Nanobody mutations against a bacterial DNA polymerase

Target, a sequence from a bacterial DNA-directed DNA polymerase: MDPSDPEQNVSTAPHRKIIHIDMDAFYASVEQRDNSDLCGKPVAVGGSAERGVVAAASYEARKFAVRSAMPSVTAKRQCPELIFVKPRFEVYKAISRQIRDIFAEHTPIIEPLSLDEAYLDVTENLQDIPLARDIALRIREKIKAETGLNASARARPGPR

Starting nanobody: QVQLQESGGGLVQAGESLRLSCAASGGTVIGLAMGWFRQAPGKEREFVASISILLEATYAMDFVKGRFTISRDNSKNTLYLQMNSLKPEDTAVYYCAASVEDSPRLPAEKYNYWGQGTQVTVSS

Co-folded model of the target and the binder:
């Protein structure tokens, strides 16, 4: 290790480079993307009926303590301006596949945790990019460019 | 209101099989992730296996791999656990659980709905 080298090209873990990716407020952000009337508004994806529950809440809704699994009547009481949208699971699955195709450009070793979350092992990545943080940035940028959606991506030592 | 009801438990001999069922009612979008947990006397509840409907993926603990198979019948809204080659160590109350999240790898705190449990007893 040469500490005077500004590249900081050193593995600090058992030689694995892992990126954790997740989408920001996934279901709700898809609905806000696809309907401009929902942009900037408190949105809950889920059923609005008396027996409905919130599957996902936009960041605006979360400011009113609206959370997943909350009864819809409770969520509406806490946030009277809350807009309910029915889930479009086939759309969410299609976007999830699109995002996984972006991951596959960098690594064949993808461990999906949900539709919107995965660990990527980029120890030997397909683009010859030496730093995991640079891979993470490129992935976030491409997700935004192709889907219009925001992702969080963090490089970390390999999970056990 | 969402209800989970387990069935299929009972007393069996070591080496035999059981199939647990969990019927879900009270909603059409419930249980995007569904799973089985178990609790032996004097032990903490432990995760056994789960399935994500949307991700179309299952996850199971190593101690049951090759012996237990989780599956779901979407037309009946029923979760199954096929338990083969049962051992006395598998004796426990088995709980069905469901989450509005779609990950099969959720801690117990993320499961929103729980059944009452069904007793499985495996004698030697």
């Amino acid at each position: 290790m040469d500490p005077s080298d500004p590249e900081q090209n050193v593995s600090t873990a058992p030689h694995r480079k892992i990126i954790h990716i997740d989408m920001d407020a996934f279901y709700a952000s898809v609905e806000q993307r696809d309907n401009s009337d929902l942009c900037g508004k408190p949105v809950a994806v889920g059923g609005s009926a008396e027996r409905g529950v919130v599957a996902a809440a936009s960041y605006e809704a979360r400011k009113f303590a609206v959370r997943s699994a909350m009864p819809s009547v409770t969520a509406k009481r806490q946030c009277p301006e809350l807009i309910f949208v029915k889930p479009r699971f086939e759309v969410y699955k299609a976007i999830s596949r699109q995002i996984r195709d972006i991951f596959a450009e960098h690594t064949p070793i993808i461990e999906p945790l949900s539709l919107d979350e995965a660990y990527l092992d980029v120890t030997e990545n397909l683009q010859d990019i030496p730093l995991a943080r640079d891979i993470a940035l490129r992935i976030r940028e491409k997700i935004k460019a192709e889907t219009g959606l925001n992702a969080s991506a963090r490089a970390r030592p390999g999970p056990r | 209101q969402v209800q989970l009801q387990e069935s299929g438990g009972g007393l069996v001999q070591a080496g035999e099989s059981l199939r647990l069922s969990c019927a879900a009612s009270g909603g059409t979008v419930i249980g995007l992730a569904m799973g089985w947990f178990r609790q032996a006397p004097g032990k903490e509840r432990e995760f056994v296996a789960s399935i994500s409907i949307l991700l179309e993926a299952t996850y199971a603990m190593d101690f049951v791999k090759g012996r237990f198979t989780i599956s779901r019948d979407n037309s009946k809204n029923t979760l199954y656990l096929q338990m083969n080659s049962l051992k006395p160590e598998d004796t426990a109350v088995y709980y069905c659980a469901a989450s509005v999240e779609d990950s099969p790898r959720l801690p117990a705190e993320k499961y929103n709905y729980w059944g009452q449990g069904t007793q499985v007893t495996v004698s030697s």

The site took in the target's helical residues Tyr27, Phe89 and Lys93, a mostly extended stretch from Glu111 to Glu117, a segment from Gly46 to Ala55, and a loop bearing Ser68 and Ala69. Residues are numbered sequentially along each chain, with no antibody numbering scheme. All structures and effects on binding described here were computed, and none was measured in a laboratory.

At the start, the binder's Leu32 (CDR1) rested on target Phe89. In CDR2, Leu54 and Leu55 met target Leu115, and Glu56 paired with target Lys93. CDR3 ran from Val100, on target Ser68 and Ala69, to Arg105, paired with target Glu111. Each trial mutated the baseline, meaning the best design up to that point.

Trial 1 made I30Y, L54W and S103N, a form predicted to perform far worse against the target than the baseline. The binder's Ile30 had lacked a steady contact, Leu54 had nestled against target Phe89, Lys93 and Leu115, and Ser103 had hydrogen-bonded to the backbone of target Leu113. All the replacements were larger, but with no reliable binding mode to inspect, crowding was only a guess.

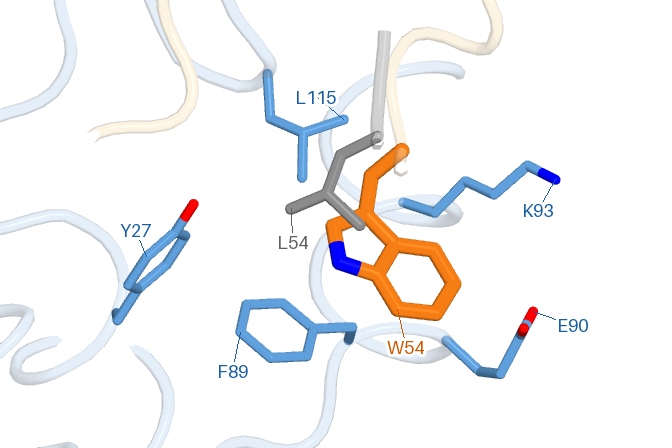
L54W beside target Phe89, Lys93 and Leu115, with the old side chain gray, the new one orange and target residues blue. The close-ups each come from a single predicted structure, whose polar contacts are dashed; the text follows the consensus of the predictions, so the two can differ.

Trial 2 combined T28D, I30Y and L54W, which sharply weakened predicted affinity. Again the nanobody could not be placed with confidence. Neither Thr28 nor Ile30 in CDR1 had held the target steadily, so suspicion fell on the bulky tryptophan at an occupied position, though it was not tested alone.

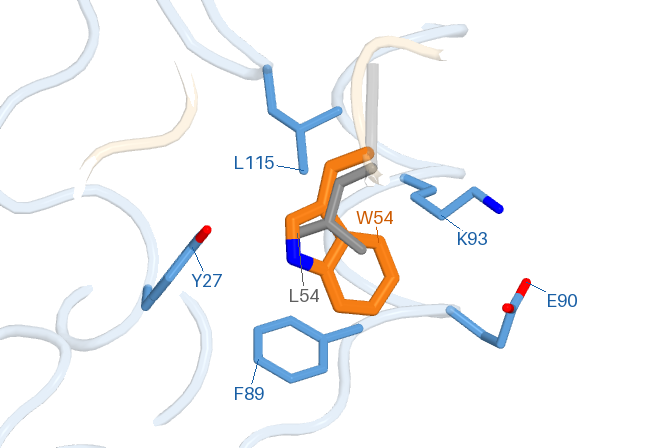
L54W laid onto the earlier design's pose, near target Tyr27, Phe89 and Leu115.

In trial 3, where L32H, L55K and D102H were made, modelled affinity fell steeply. The binder's Leu32 had lain on target Phe89, and Leu55 on Ser114 and Leu115. Its Asp102 had hydrogen-bonded to target Tyr27 and the Leu115 backbone, despite sitting near the like charge of Asp116. No dependable pose remained, plausibly because polar groups replaced the leucines just as the carboxylate was removed.

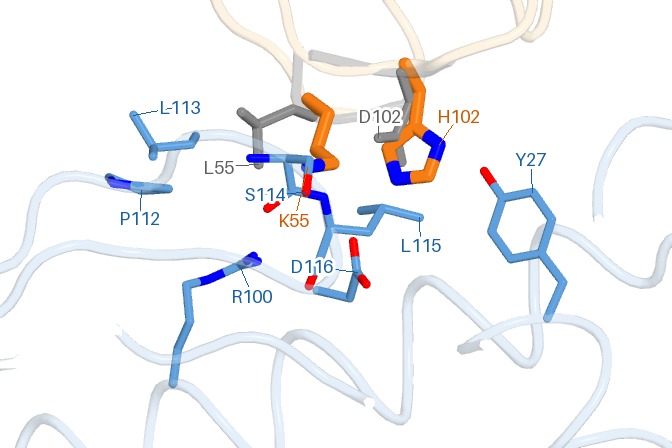
L55K and D102H laid onto the earlier pose, with target Tyr27 and Pro112 through Asp116.

The trial 4 mutant carried G26E, L54F and P104A, and its predicted binding was greatly diminished. The binder's Gly26 had only grazed target Arg51, as Pro104 had Leu113, so the main contact altered was Leu54's. An aromatic ring there again coincided with an unresolved pose, but changing glycine and proline could also have reshaped the loops.

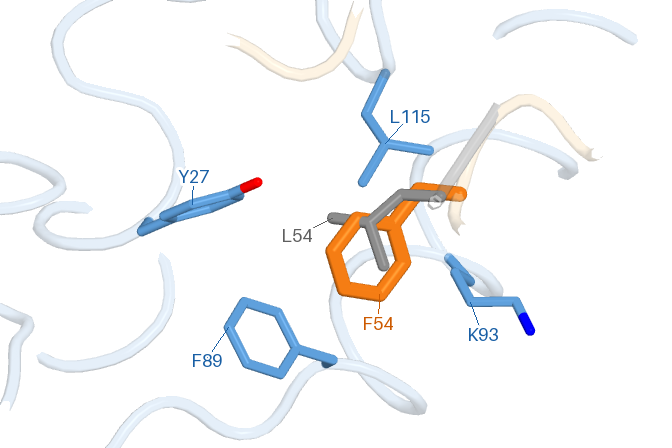
L54F among target Tyr27, Phe89, Lys93 and Leu115.

Introduced in trial 5, T28D, I30Y and P104L gave an improved computed affinity. The binder's Asp28 made no steady contact, and Tyr30 just reached target Val53. Leu104, however, packed against target Leu113 and formed a backbone-to-backbone hydrogen bond with it. Proline has no amide hydrogen to donate, so replacing it probably helped CDR3 pair with this strand. Binder Leu55 also reached Leu113, while Ser103 lost its hydrogen bond and Asp102 its packing on Leu115. All three mutations were carried forward.

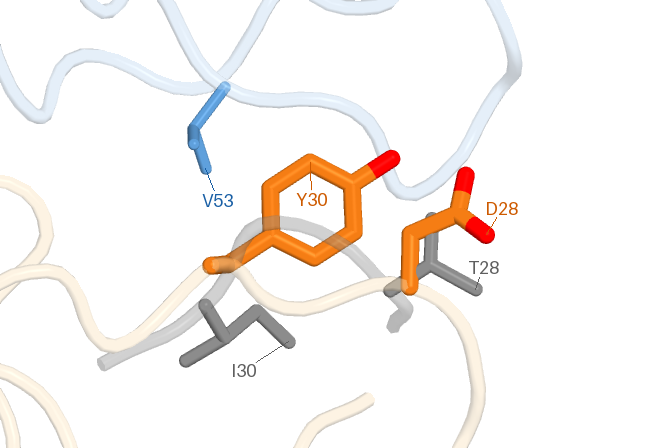
I30Y and T28D, with target Val53.

Trial 6 added L32A and S103N, and this form was predicted to outperform the baseline. The binder's Ser103 had by then only skimmed target Leu113 and Ser114. The longer Asn103 lay against both and hydrogen-bonded to Glu117, whose carboxylate suits an amide donor. Ala32 gave up the leucine's contact with target Phe89, which Tyr30 now leaned on, and binder Asp102 no longer sat close to target Asp116. The pair became part of the baseline, with their separate contributions unknown.

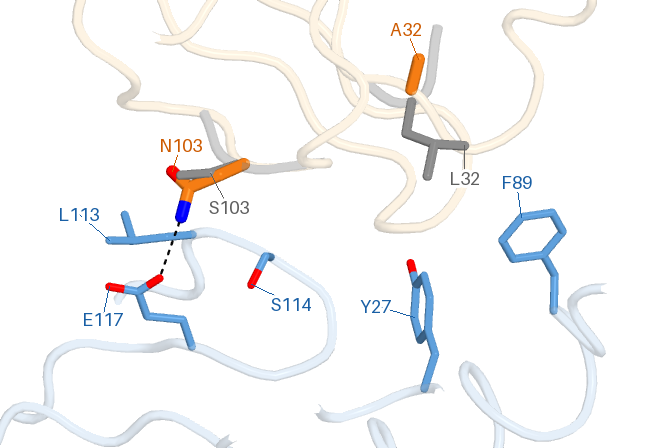
S103N and L32A, with target Phe89, Leu113, Ser114 and Glu117.

Trial 7 brought L55V, E56I and Y113P, which severely weakened expected affinity. The binder's Leu55 had spanned target Pro112, Leu113 and Ser114, whereas its Glu56 and Tyr113 had only brushed target Lys93 and Val53. No convincing complex emerged. Valine may have been too short for the strand, or proline may have distorted the base of CDR3.

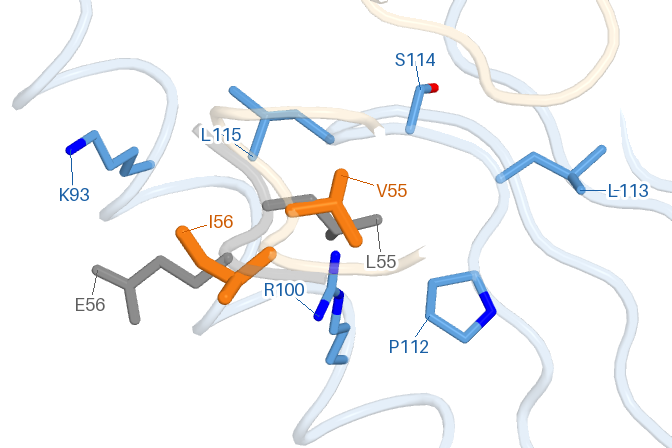
L55V and E56I near target Lys93 and Pro112 through Leu115.

With Y30G, L55V and D102P in trial 8, predicted affinity dropped a long way. The mutations removed the binder's ring from target Phe89, shortened Leu55 again, and put proline in place of Asp102, which had lightly touched target Tyr27, Leu113 and Ser114. Lost packing or a constrained CDR3 backbone could each have accounted for the lack of a trustworthy pose.

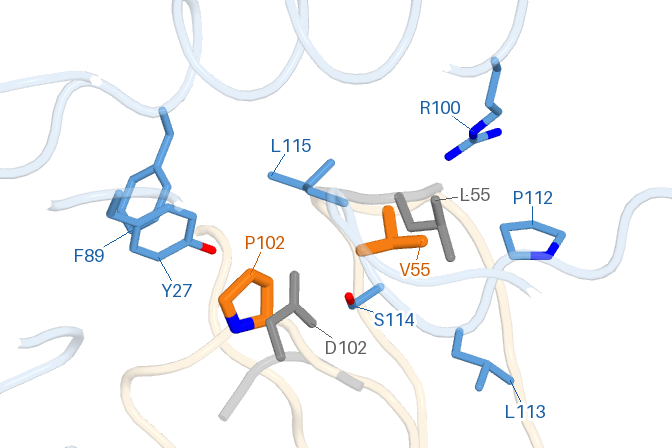
L55V and D102P, with target Tyr27, Phe89 and Pro112 through Leu115.

Trial 9's mutant had D28T, Y30I and G31L, and modelled binding was diminished. The binder's Ile30 still packed on target Phe89, Thr28 faintly touched Arg51, and Leu31 lost glycine's marginal contact with Phe89. In CDR3, Asn103 came off target Leu113. These small changes did not clearly explain the result, although tyrosine may have suited Phe89 better than isoleucine did.

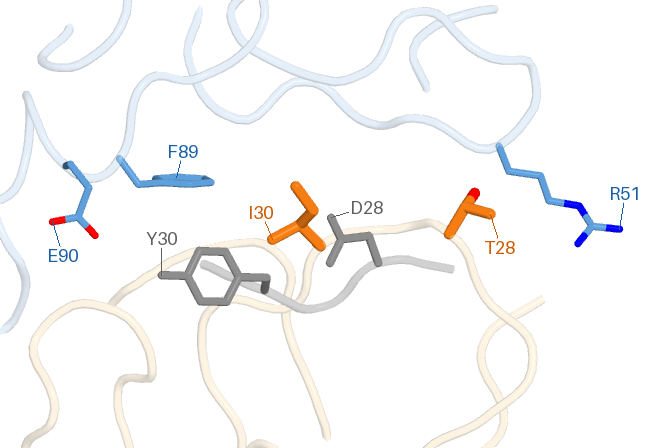
Y30I and D28T, with target Arg51, Phe89 and Glu90.

Introduced in trial 10, G26M, Y30S and L104F compromised the predicted affinity. The binder's Met26 found no steady partner, and Ser30 met target Phe89 with a much smaller side chain. Phe104 packed on target Leu113 and kept the backbone hydrogen bond, which evidently did not require leucine. The pose shifted, taking binder Leu55 off Leu113 while Asp102 gained contacts with Ser114 and Leu115. The contacts did not single out a cause.

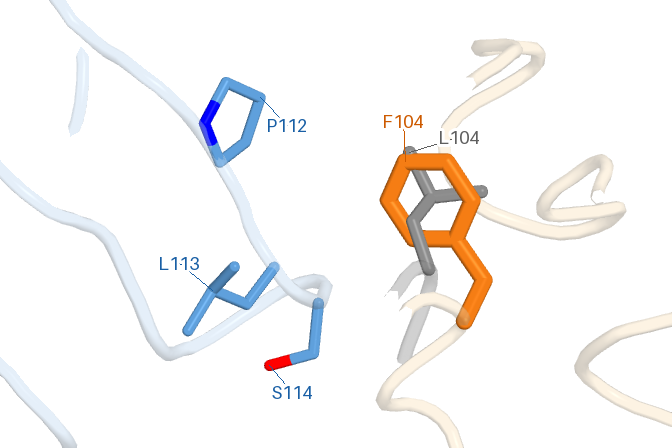
L104F beside target Pro112, Leu113 and Ser114.

Trial 11 made G31L, L54W and A57K, a form computed to perform better against the target than the baseline. The binder's Trp54 covered target Phe89 and Leu115, as leucine had, but with a broader hydrophobic face. Lys57 reached target Pro112, where alanine had made no steady contact. Leu31 itself held nothing, yet nearby Asp28 settled against target Gly47 and Gly52, with backbone hydrogen bonds to Arg51 and Val53, and Val29 packed on Val53. Binder Leu55 and Asn103 left Leu113, and Val100 left Val53.

All three mutations were kept. Since L54W had also appeared in trials 1 and 2, its effect seemed to depend on context. One possibility was that trimming binder Leu32 had made room around Phe89.

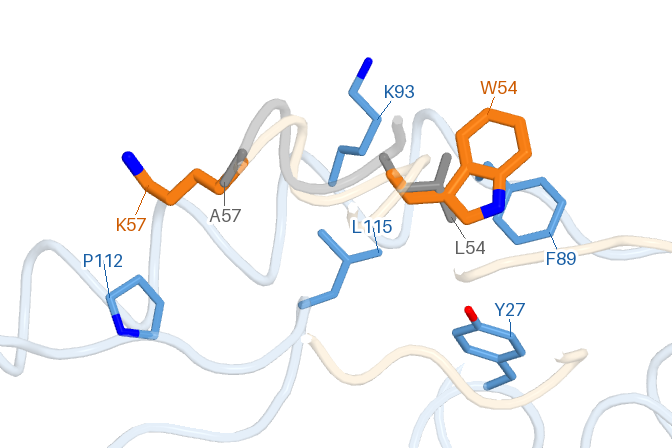
L54W and A57K, with target Phe89, Lys93, Pro112 and Leu115.

Trial 12 tested D28N, R105N and Y113N, which weakened predicted affinity. The binder's Asn28 only skimmed the loop that Asp28 had bonded to. Asn105, short and neutral, lost arginine's salt bridge to target Glu111 and most of its contact with Leu113, and Asn113 lost a faint touch on Val53. New packing by binder Tyr30 on Gly47, and by Val100 on Val53 and Ala55, apparently did not compensate.

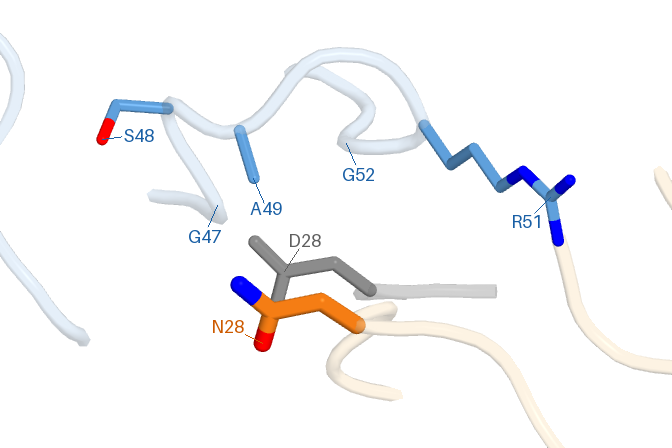
D28N beside target Gly47, Ser48, Ala49, Arg51 and Gly52.

Where E56R and D102N were made, in trial 13, expected affinity fell heavily. The binder's Glu56 had been salt-bridged to target Lys93, so arginine set one positive charge against another. Asp102 had hydrogen-bonded to target Ser114 and the Leu115 backbone, and a neutral amide is a weaker acceptor than a carboxylate. Either change might have left the pose as uncertain as it proved to be.

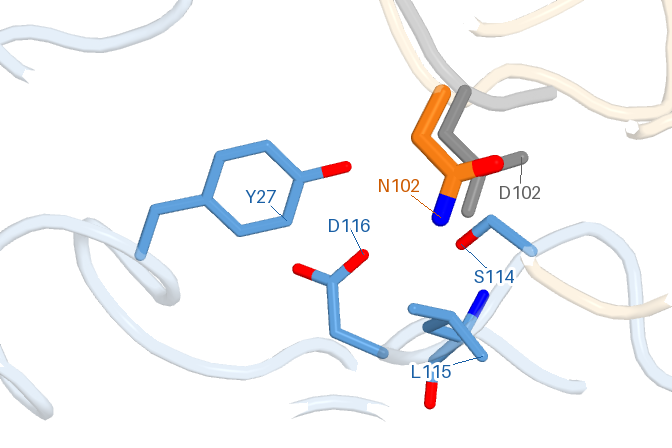
D102N laid onto the earlier pose, with target Tyr27, Ser114, Leu115 and Asp116.

The trial 14 mutant bore G27Y and N112M, and its predicted binding was roughly preserved. The binder's Tyr27 grazed target Arg51, just as glycine had. Met112 packed on target Val53 and Ala69, and Val100 regained Val53. This extra hydrophobic contact brought no clear benefit, and the baseline stood.

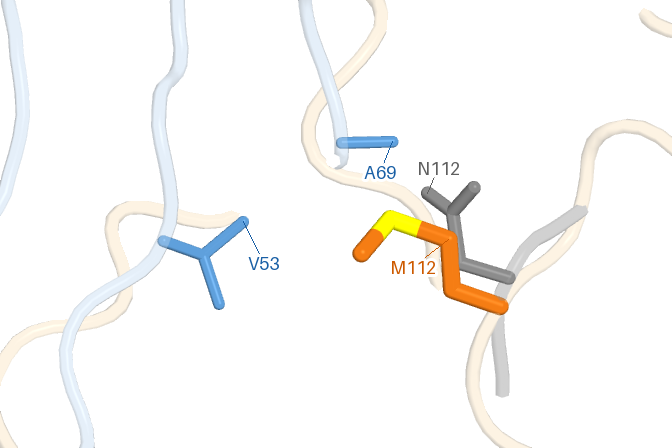
N112M with target Val53 and Ala69.

Introduced in trial 15, D28Y, Y30Q and Y113H left computed affinity badly compromised. The binder's Tyr28 lay on target Arg51 without the earlier backbone bonds, perhaps being too large to fit beside the glycines. Gln30 kept Phe89 but lost the tyrosine's reach to Gly46 and Pro87, and His113 had no steady partner. The pose moved, and in CDR3 Glu101 lost its hydrogen bond to target Ser68 and Asp102 its hold on Ser114.

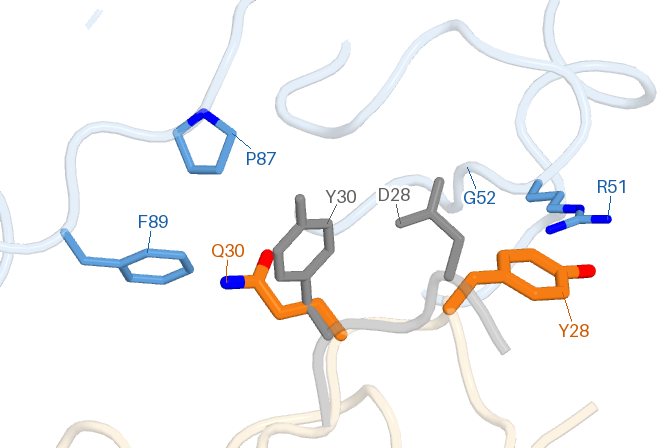
D28Y and Y30Q, with the old binder laid onto the new pose, near target Arg51, Gly52, Pro87 and Phe89.

Trial 16 made D28Y, W54D and R105N, a form predicted to perform much worse than the baseline. Besides disturbing the binder's Asp28 and Arg105 again, it put a carboxylate where Trp54 had covered target Phe89 and Leu115, a costly place to bury a charge. With several anchors altered and no credible pose, the loss could not be apportioned.

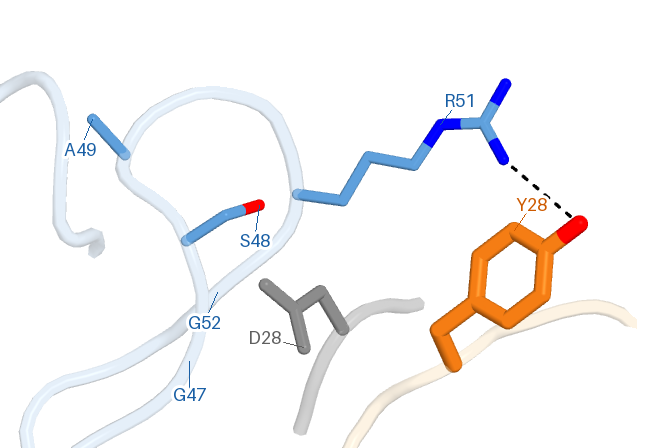
D28Y beside target Gly47, Ser48, Ala49, Arg51 and Gly52.

Trial 17 combined D28S, E101S and L104F, which greatly weakened modelled affinity. The binder's Ser28 made no steady contact, so small size alone did not seem to suffice there. Ser101 lost the hydrogen bond to target Ser68, while Phe104 kept its hold on Leu113. In the shifted pose, binder Val29 left Val53, Val100 left Ala69 and Asp102 lost its bond to Ser114. Tyr30 gained target Gly47 and Lys86, and Ala32 gained Phe89, apparently a poor exchange.

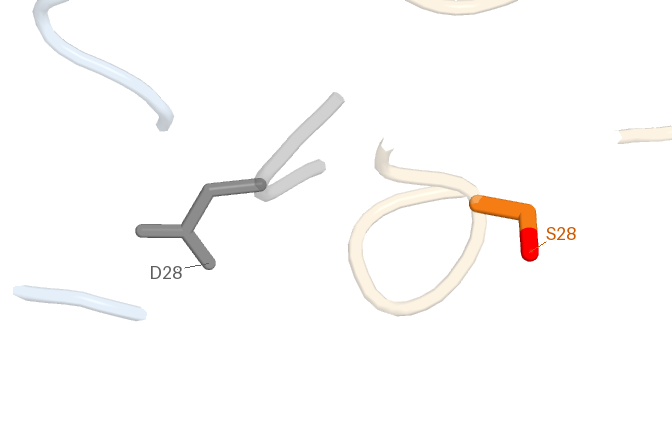
D28S, with the old binder laid onto the new pose and no target residue near enough to draw.

The best design overall came from trial 11 and carried T28D, I30Y, G31L, L32A, L54W, A57K, S103N and P104L. Its interface was modelled with confidence, and it was predicted to bind far better than the starting nanobody.

Final nanobody: QVQLQESGGGLVQAGESLRLSCAASGGDVYLAAMGWFRQAPGKEREFVASISIWLEKTYAMDFVKGRFTISRDNSKNTLYLQMNSLKPEDTAVYYCAASVEDNLRLPAEKYNYWGQGTQVTVSS

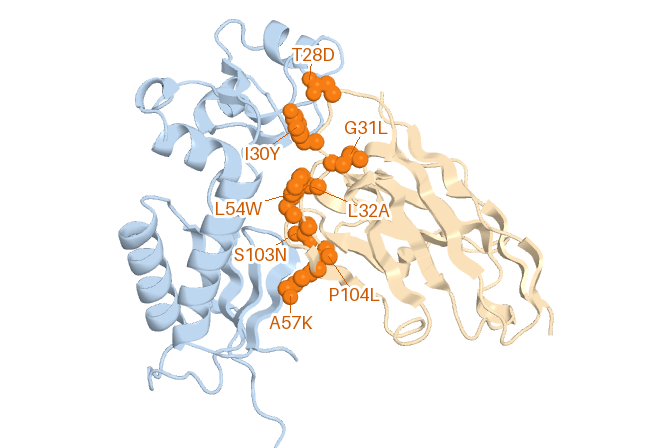
The final complex, with the target pale blue, the binder pale orange and side chains that differ from the start as orange spheres.

The predictions favored a CDR3 that followed the target's Glu111 to Glu117 stretch. That meant Asp102 for Ser114 and the Leu115 backbone, Asn103 for Glu117, Leu104 for packing and backbone pairing with Leu113, and Arg105 for Glu111. Binder Val100 and Glu101 held the Ser68 loop. Around target Phe89 and Leu115, they favored aromatic Tyr30 and Trp54 together with a small Ala32. Leu55 and Lys57 met target Pro112, acidic Glu56 met Lys93, and Asp28 and Val29 fitted the segment from Gly47 to Val53.

Designs fared worse in the predictions when they replaced Leu55 or Asp102, gave up Asp28 or Tyr30, put a charge at 54, or removed the charges facing Lys93 and Glu111. Because mutations always came in groups, these preferences applied to combinations more firmly than to any single residue.